Reading a helical patch on ATP synthase subunit delta, one side chain at a time

The surface covered here is a mostly helical patch on ATP synthase subunit delta from Hippea (the sequence shown may be one domain of it). This protein belongs to the stalk that helps hold the two halves of ATP synthase together. The patch mixes greasy side chains with polar and positively charged ones, so a binder has to satisfy both. Every structure and binding outcome below is a computer prediction; nothing has been measured.

Target sequence: MIDRKVSIRYARALLGVCADKGLDEDEILKMLKELDAFFGENPQVLEYLSTYVVSTDNKKKVIEQLVNNEMLADFLNYVIRKGRFALFSQIVEIFEELVDEKKGRVKAIVKSAVELDSEEKNKLKEQLSKKLNKDVEFEFFVDGDLIAGIIVQVKDVVYDGSVKTYLSNLEQRLLRLSV
Starting binder, 72 residues: SDEEDDEKLEKAKKILEKKFPDNPKLAKVLFIRFMIVFTKIPKSDRDGQIKKIMILFGMNKKEAEKFLDEIQ

Modelled complex:
Amino acid sequence: MIDRKVSIRYARALLGVCADKGLDEDEILKMLKELDAFFGENPQVLEYLSTYVVSTDNKKKVIEQLVNNEMLADFLNYVIRKGRFALFSQIVEIFEELVDEKKGRVKAIVKSAVELDSEEKNKLKEQLSKKLNKDVEFEFFVDGDLIAGIIVQVKDVVYDGSVKTYLSNLEQRLLRLSV
Amino acid sequence: SDEEDDEKLEKAKKILEKKFPDNPKLAKVLFIRFMIVFTKIPKSDRDGQIKKIMILFGMNKKEAEKFLDEIQ
Repeated sequence: MIDRKVSIRYARALLGVCADKGLDEDEILKMLKELDAFFGENPQVLEYLSTYVVSTDNKKKVIEQLVNNEMLADFLNYVIRKGRFALFSQIVEIFEELVDEKKGRVKAIVKSAVELDSEEKNKLKEQLSKKLNKDVEFEFFVDGDLIAGIIVQVKDVVYDGSVKTYLSNLEQRLLRLSV
Repeated sequence: SDEEDDEKLEKAKKILEKKFPDNPKLAKVLFIRFMIVFTKIPKSDRDGQIKKIMILFGMNKKEAEKFLDEIQ
């Protein structure tokens, strides 16, 4: 979509500013995620910042209340001036992807039928990190709808190790995960 | 004018900070919600202003009237 190309440009610009100023990208990402959660809970604020009916000065006053970091406030006001603030969540999503790529990280979402203990979590982390040859950040969830086994999602790829799919296609899907 | 509106906003911010001294995050959220909504209601519509304050802050009518008077 055309929107994603624009959002990539803003996310890359933010990453570049972080590098130029020697800022910790993970700290900036944390602030962006907190702000994204705030807009999810307060969609009227996102609408206010996105609408052309509200003056740039009034939007700037709101940004000053939301953000204490000077660089981030400047970036957000720049996005507002360009009329692109509706892309905020997508910019955050892409910025996270760029930071993870720069740092050699991959996010994996793990759903299991029962809660995994620490040893089981560590074994899975080691196996997937070795297979992917990357530093994997795991988020673990229990999904009572699973009969048994584990579903692992890496970006848009789902690796389904549940009993339901194990016997039918496991070997082929495992080979696709390694690239 | 813009200076009168800014003064009312600063008063509202201070009242909310005093009302929620142990929860400054909540006070800030409520203040931001106040900023984006309050300027849309005509200054002559006192009942509309009171109703919006009641909804925004979970105040009863008497509390909302006091809040409105304090920021004037």

On the target, Phe38, Gln44, Val45, Tyr48, Asn58, Lys61, Val62, Gln65 and Leu66 sit in helices, and Asn42 sits in a loop. The binder meets them mainly with its second helix. In the starting model, binder Phe31 rests on Gln65, Ile32 reaches Phe38, Val45, Gln65 and Leu66, Met35 covers Lys61, Val62 and Gln65, and Ile36 touches Gln44, Val45 and Tyr48. Around this greasy row, Lys28 hydrogen-bonds to the backbone of Gln65, Arg33 hydrogen-bonds to Asn42, and Asp6 on helix 1 forms a salt bridge with Lys61.

Each mutant below is built on the incumbent, meaning the best design so far, and is compared with it. The starting binder is the first incumbent.

1. Does Met35Arg + Ile36Ser make the predicted binder–target association less stable?
Result: Yes, much less stable by prediction, so the incumbent stays. Both residues sit on helix 2. Met35 covers target Lys61, Val62 and Gln65, while Ile36 covers Gln44, Val45 and Tyr48. The mutant has no reliably modelled interface, so its new contacts are unknown. A likely reason is that two greasy side chains give way to polar ones, with arginine also bringing a positive charge near Lys61. The changes came together, so neither can be blamed alone.

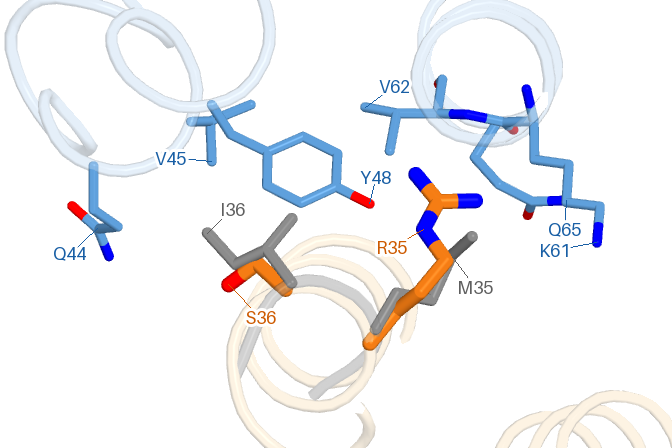
Close-up of Met35Arg and Ile36Ser laid onto the earlier design's pose, with the old side chains gray, the new ones orange and target residues including Val45, Tyr48, Lys61 and Val62 blue. These views use one predicted model apiece and draw its polar contacts as dashes; the discussion ignores those that don't recur across predictions.

2. Which better describes the Lys28His + Val29Trp mutant: a stronger predicted binder than the incumbent, or a weaker one?
Result: A far weaker one, as modelled, and the incumbent is kept. Lys28 hydrogen-bonds to the backbone of target Gln65, and its neighbor Val29 only grazes Phe38 and Asn42. With both changed, the model no longer places the binder with confidence. Tryptophan is much larger than valine, so crowding is a plausible cause, but the pair does not separate that from the loss of lysine.

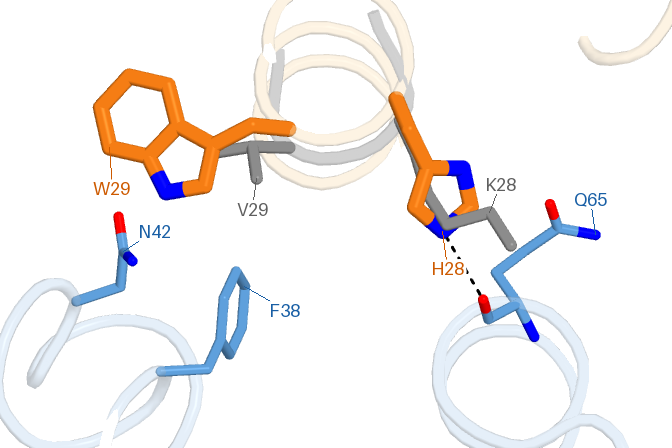
Close-up of Lys28His and Val29Trp, with target residues Phe38, Asn42 and Gln65.

3. A basic question, if you'll excuse it: what does Phe31Val + Ile36Arg do to predicted affinity for the target?
Result: It reduces it sharply, and the incumbent holds. Phe31 lies against target Gln65, and Ile36 against Gln44, Val45 and Tyr48. No trustworthy arrangement of the mutant emerges. The change trims a broad aromatic side chain at one position and puts a charge in a partly greasy contact at the other; either could plausibly hurt, and this mutant cannot say which matters more.

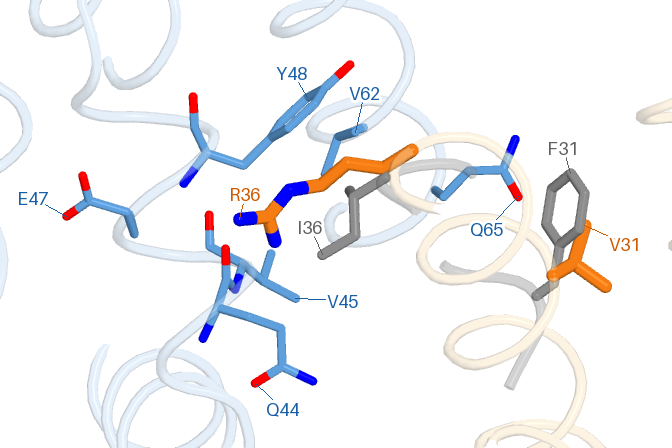
Close-up of Phe31Val and Ile36Arg laid onto the earlier design's pose, with target residues including Gln44, Val45, Tyr48 and Gln65.

4. Does Phe31His + Ile32Tyr improve predicted binding to the target?
Result: No, it is expected to make binding much worse, so neither change is carried forward. Phe31 contacts target Gln65, while Ile32 beside it has the widest reach in the interface, touching Phe38, Val45, Gln65 and Leu66. The mutant's own contacts cannot be read, because its modelled placement is uncertain. Histidine is smaller and more polar than phenylalanine, and tyrosine is bulkier than isoleucine, so a poorer fit is a reasonable inference for the pair.

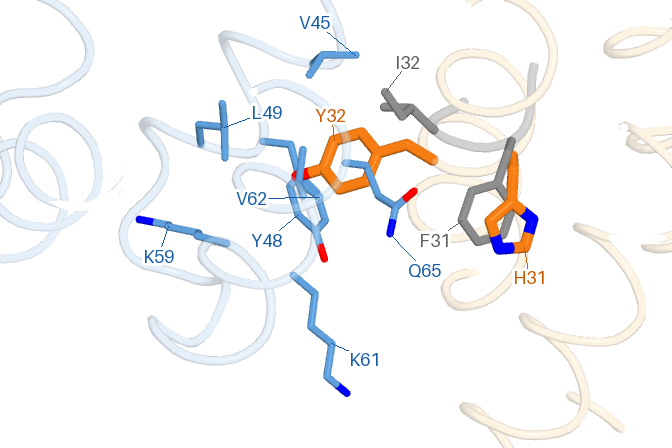
Close-up of Phe31His and Ile32Tyr laid onto the earlier design's pose, with target residues including Val45, Tyr48, Val62 and Gln65.

5. Is the predicted association less stable with Lys13Asn + Met35Asn?
Result: Yes, by a large margin in the model, and the incumbent is unchanged. Lys13, on helix 1, makes only slight contact with target Gln65. Met35 does more, covering Lys61, Val62 and Gln65. Again the new interface is not confidently modelled. Asparagine is shorter and more polar than methionine, so lost greasy contact at position 35 is the likelier problem, though the Lys13 change is not ruled out.

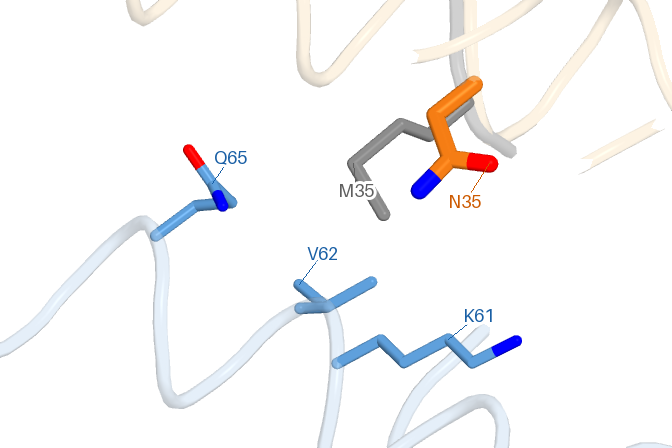
Close-up of Met35Asn laid onto the earlier design's pose, with target residues Lys61, Val62 and Gln65.

6. Which better describes the Ile32Val + Arg33His mutant: a stronger predicted binder than the incumbent, or a weaker one?
Result: Neither; it is predicted to bind about equally well, and the incumbent stays. Valine at 32 keeps Val45 but gives up the contacts isoleucine makes with Phe38, Gln65 and Leu66. Histidine at 33 keeps the hydrogen bond to target Asn42, adds one to Gln44, and rests against both residues. Gains at 33 may offset losses at 32, although the two effects were not tested apart.

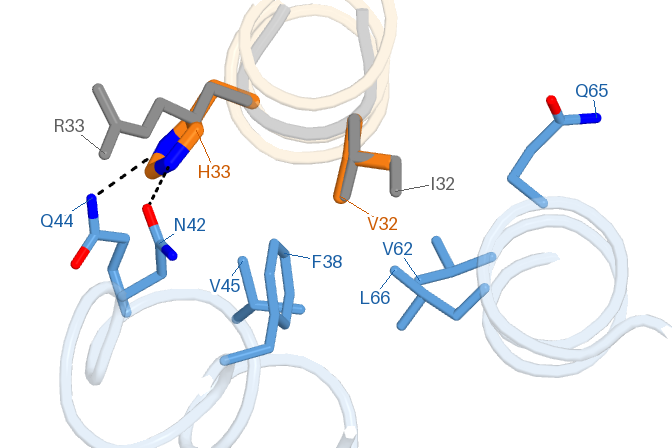
Close-up of Ile32Val and Arg33His, with target residues including Phe38, Asn42, Gln44, Val45 and Leu66.

7. It may sound elementary, but what does Phe31Gln do to predicted affinity for the target?
Result: It reduces it greatly, so Phe31 remains in the incumbent. This is the first single change, and so the clearest test of this helix 2 position. Phenylalanine lies against target Gln65; with glutamine there, the model gives no dependable interface. Glutamine could in principle pair with another glutamine, but it lacks the broad greasy face of phenylalanine, which is probably what this spot relies on. Valine and histidine, which also offer less of that face, appeared in similarly poor mutants.

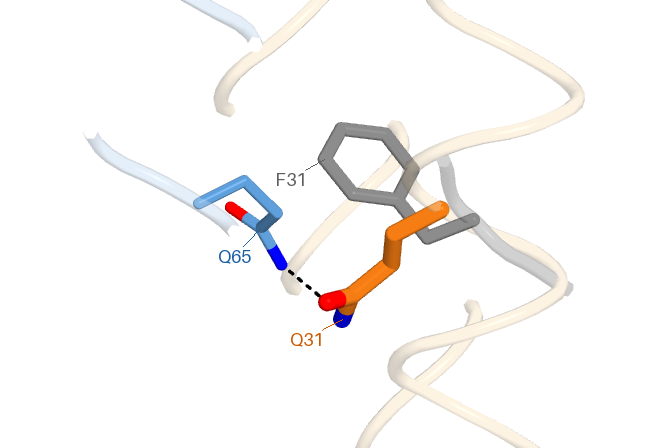
Close-up of Phe31Gln, with target residue Gln65.

8. Does Val29Thr improve predicted binding to the target?
Result: Yes, it is predicted to bind better, and Val29Thr joins the incumbent. Val29 sits on helix 2 and only brushes target Phe38 and Asn42. Threonine, nearly the same size, settles more firmly against Phe38. That closer contact probably contributes, and because this is a single change, the predicted gain belongs to it.

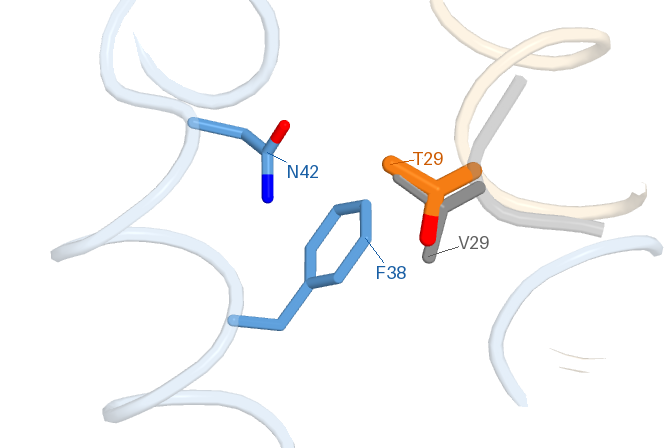
Close-up of Val29Thr, with target residues Phe38 and Asn42.

9. Does Ile36Val + Leu56Ala make the predicted association less stable?
Result: No, stability is predicted to be about the same, and the incumbent keeps both original residues. On helix 2, valine at 36 retains target Val45 and Tyr48 but loses Gln44. Leu56, on helix 3, has no steady target contact before or after its change. Valine is a slightly smaller greasy side chain, so it plausibly preserves the part of the contact that counts.

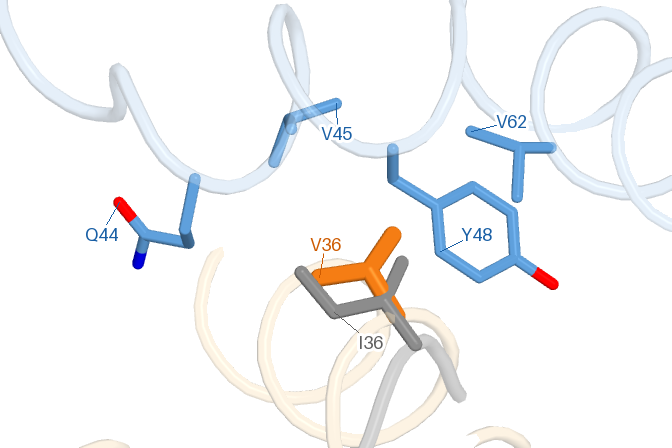
Close-up of Ile36Val, with target residues Gln44, Val45, Tyr48 and Val62.

10. Which better describes the Asn23Asp + Ser44Met mutant: a stronger predicted binder than the incumbent, or a weaker one?
Result: A stronger one, by prediction, and both changes are carried forward. Residues 23 and 44 lie in binder loops, and neither touches the target steadily before or after. The model even loses a contact elsewhere, between binder Lys40 and target Tyr48. The contacts therefore do not explain the gain, and the pair leaves open which change is responsible.

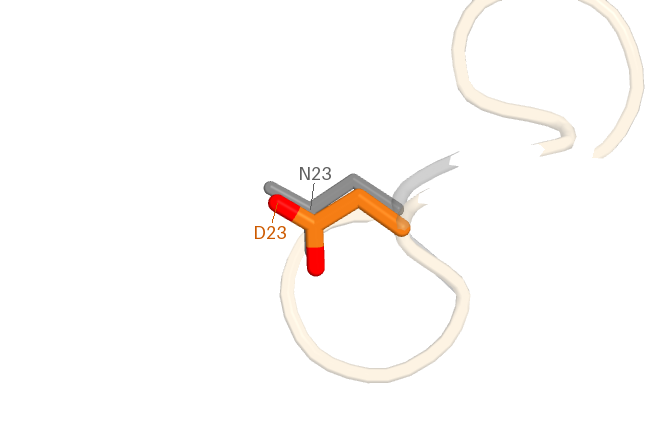
Close-up of Asn23Asp, with no target residue close enough to be drawn.

11. Pardon a simple question: what does Arg33Ser do to predicted affinity for the target?
Result: It reduces it severely, and the incumbent keeps Arg33. Arginine hydrogen-bonds to target Asn42 from helix 2. Serine loses that bond and merely grazes Gln44, while the salt bridge between binder Asp6 and target Lys61 also disappears from the model. Serine is probably too short to do arginine's job. Histidine, larger and still able to hydrogen-bond to Asn42, appeared earlier in a mutant that held level.

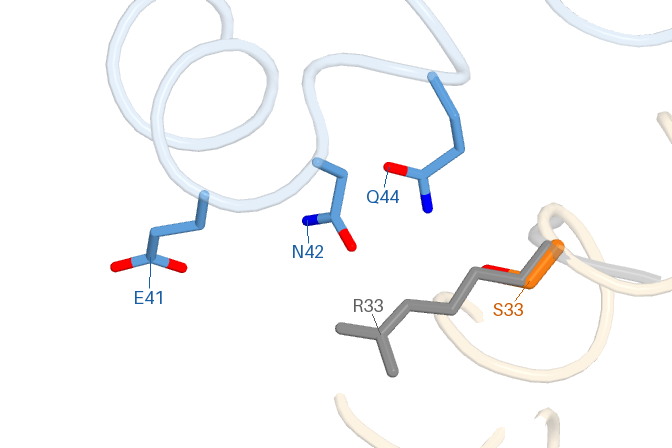
Close-up of Arg33Ser, with target residues Glu41, Asn42 and Gln44.

12. Does Ile36Val + Thr39Gln improve predicted binding to the target?
Result: Yes, the model favors it over the incumbent, and both changes are adopted. As before, valine at 36 keeps target Val45 and Tyr48 while giving up Gln44. Further along helix 2, Thr39 has no steady contact, whereas glutamine just reaches Asn58. The longer polar side chain may help there, but the contact is faint and the two changes are not separated.

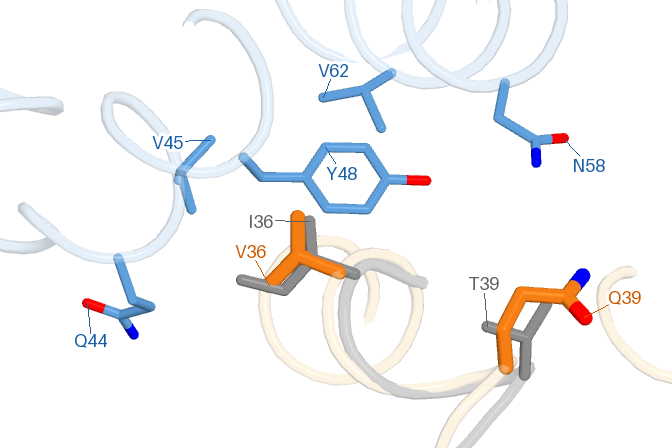
Close-up of Ile36Val and Thr39Gln, with target residues including Gln44, Val45, Tyr48 and Asn58.

13. Is the predicted association less stable with Val37Asn + Asp47Glu?
Result: Yes, it is predicted to be less stable, so the incumbent stands. Val37 is on helix 2 and Asp47 on helix 3, and neither has a steady target contact in either version. The interface offers no explanation. Asp47Glu preserves charge, while Val37Asn replaces a greasy side chain with a polar one, which might disturb the binder itself.

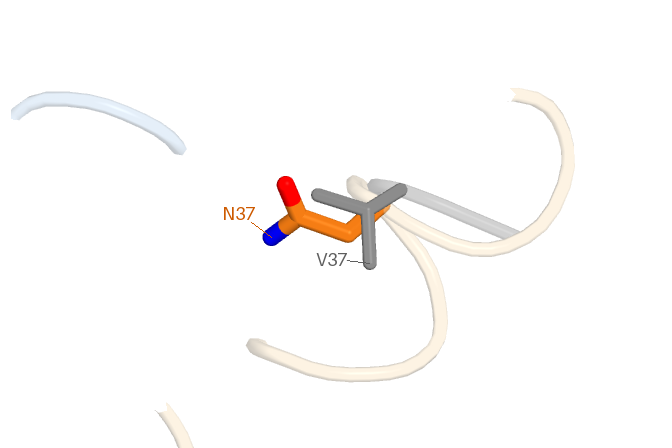
Close-up of Val37Asn, with no target residue close enough to be drawn.

14. Which better describes the Asn60Ser + Phe67Leu mutant: a stronger predicted binder than the incumbent, or a weaker one?
Result: A weaker one, according to the model, and neither change is kept. Asn60 sits in a loop and Phe67 on helix 4, both without steady target contact before or after. Any effect is presumably indirect. Leucine is smaller than phenylalanine and may fill less space within the binder, but the contacts cannot confirm this.

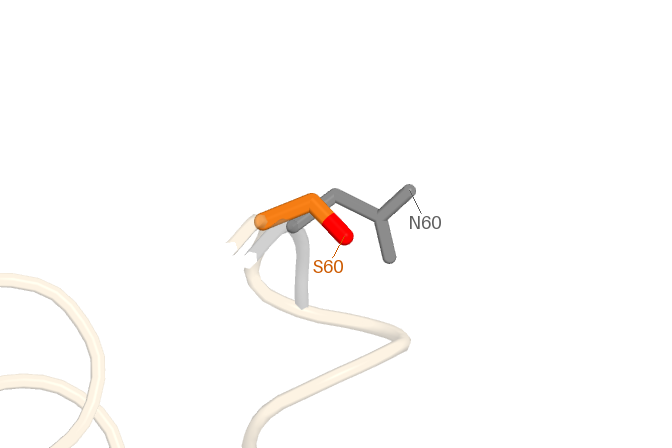
Close-up of Asn60Ser, with no target residue close enough to be drawn.

15. At the risk of asking the obvious, what does Leu9Met + Val37Asn do to predicted affinity for the target?
Result: It reduces it, and the incumbent is retained. Leu9, on helix 1, has no steady target contact, and neither does its methionine replacement. Asn37 gains a hydrogen bond to target Gln44 where Val37 had nothing. That extra bond evidently does not rescue the prediction; a cost inside the binder is possible, but the contacts do not show one.

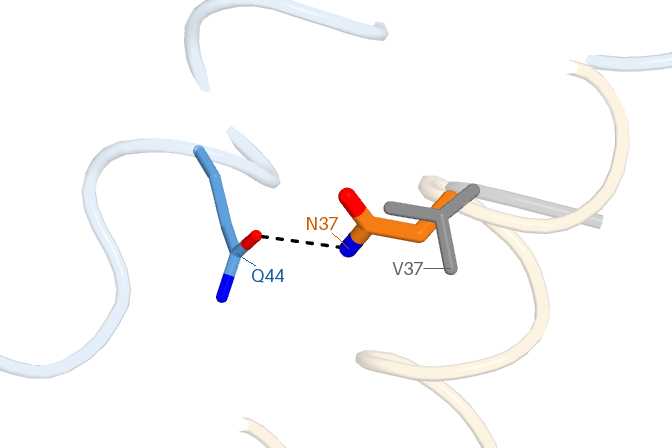
Close-up of Val37Asn, with target residue Gln44.

16. Does Asp2Ser + Val37Asn improve predicted binding to the target?
Result: No, binding is predicted to be worse, and the incumbent is untouched. Asp2, near the start of helix 1, makes no steady target contact, and nor does serine. Asn37 again hydrogen-bonds to target Gln44, again without a net benefit. Serine also removes a negative charge, so the loss cannot be pinned on position 37 alone.

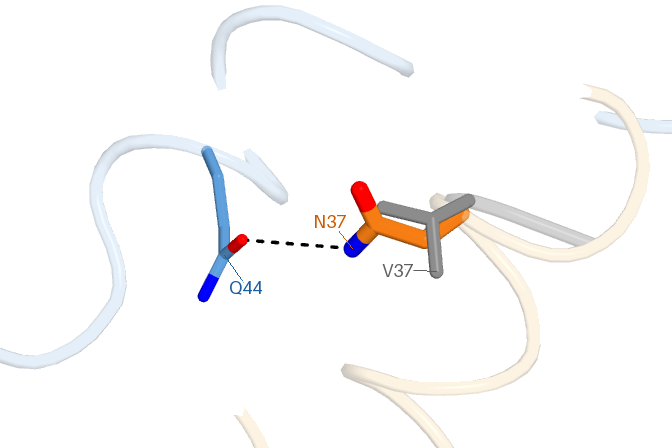
Close-up of Val37Asn, with target residue Gln44.

17. Does Val37Asn + Lys51Gln make the predicted association less stable?
Result: Yes, less stable in the model, so both changes are dropped. Lys51 lies on helix 3, and its swap for glutamine removes a positive charge away from any steady target contact. This time Asn37 makes no steady contact either. The interface leaves the result unexplained, though a polar residue replacing valine at 37 remains a suspect.

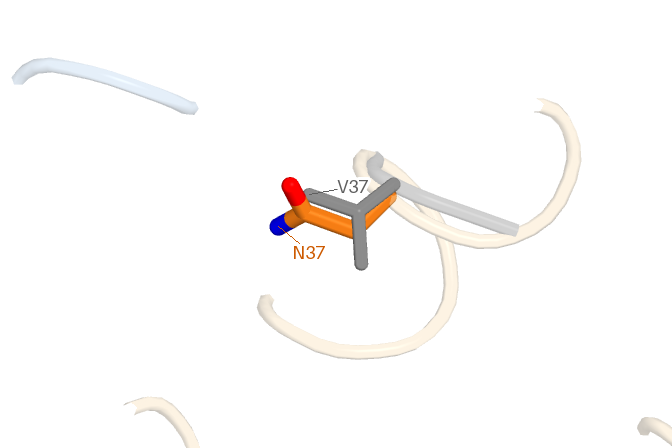
Close-up of Val37Asn, with no target residue close enough to be drawn.

18. Which better describes the Val37Asn + Asn60Ser mutant: a stronger predicted binder than the incumbent, or a weaker one?
Result: A weaker one, by prediction, and the incumbent remains. Asn37 only skims target Gln44, and position 60, in its loop, stays clear of the target. Both changes have appeared in other weaker mutants, always with company, so their separate costs remain unresolved. Nothing gained at the interface offsets the predicted loss.

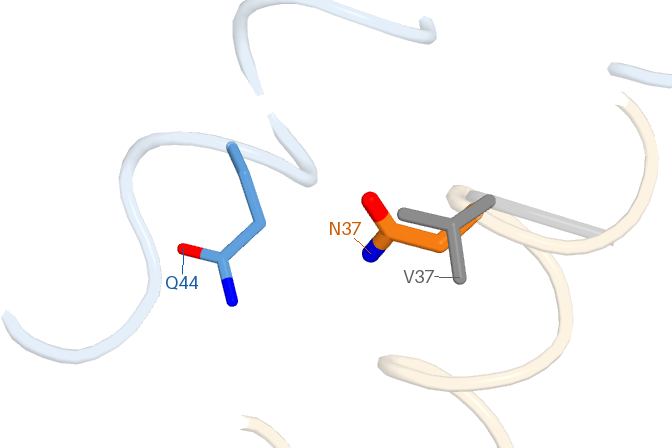
Close-up of Val37Asn, with target residue Gln44.

The overall best design therefore carries Asn23Asp, Val29Thr, Ile36Val, Thr39Gln and Ser44Met, and is predicted to bind far better than the starting binder.

Final binder: SDEEDDEKLEKAKKILEKKFPDDPKLAKTLFIRFMVVFQKIPKMDRDGQIKKIMILFGMNKKEAEKFLDEIQ

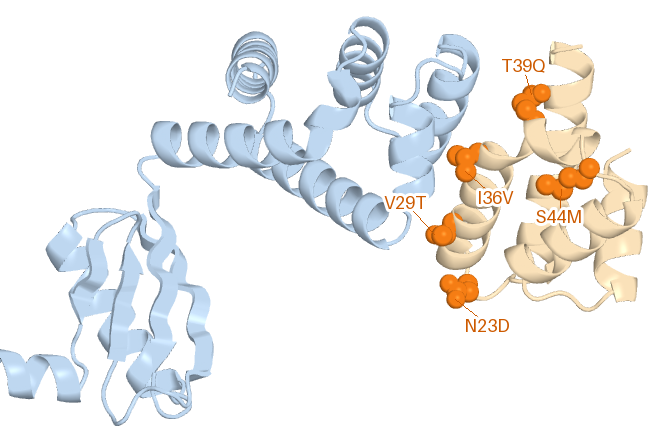
The whole final complex, with the target pale blue, the binder pale orange and the side chains that differ from the start shown as orange spheres.

What this target wants from a binder

The predictions favor a helix that presents a greasy row to the target, with polar contacts around it. Position 31 carries the clearest demand: keep phenylalanine against target Gln65, since glutamine alone is predicted to be very costly and mutants with valine or histidine fare just as badly. Position 32 suits a branched greasy side chain; isoleucine reaches Phe38, Val45, Gln65 and Leu66, and valine held level alongside Arg33His. Position 35 favors methionine over Lys61, Val62 and Gln65, as both mutants with polar replacements did poorly, though never in isolation. Position 36 accepts isoleucine or valine against Val45 and Tyr48, while serine and arginine appeared only in much weaker mutants.

Around that row, position 33 needs a side chain that can hydrogen-bond to Asn42. Arginine does this, histidine appears able to, and serine falls short. Position 29 favors a compact threonine against Phe38; tryptophan there looks risky, though it was tried only with Lys28His. Asp6, never changed, keeps its salt bridge with Lys61 in the final model and seems sensible to preserve.

Away from the interface, the predictions advise against Val37Asn, which was in five weaker mutants with different partners and was not helped by touching Gln44. The gain from Asn23Asp + Ser44Met is a reminder that loop changes can matter even when the contacts do not show why.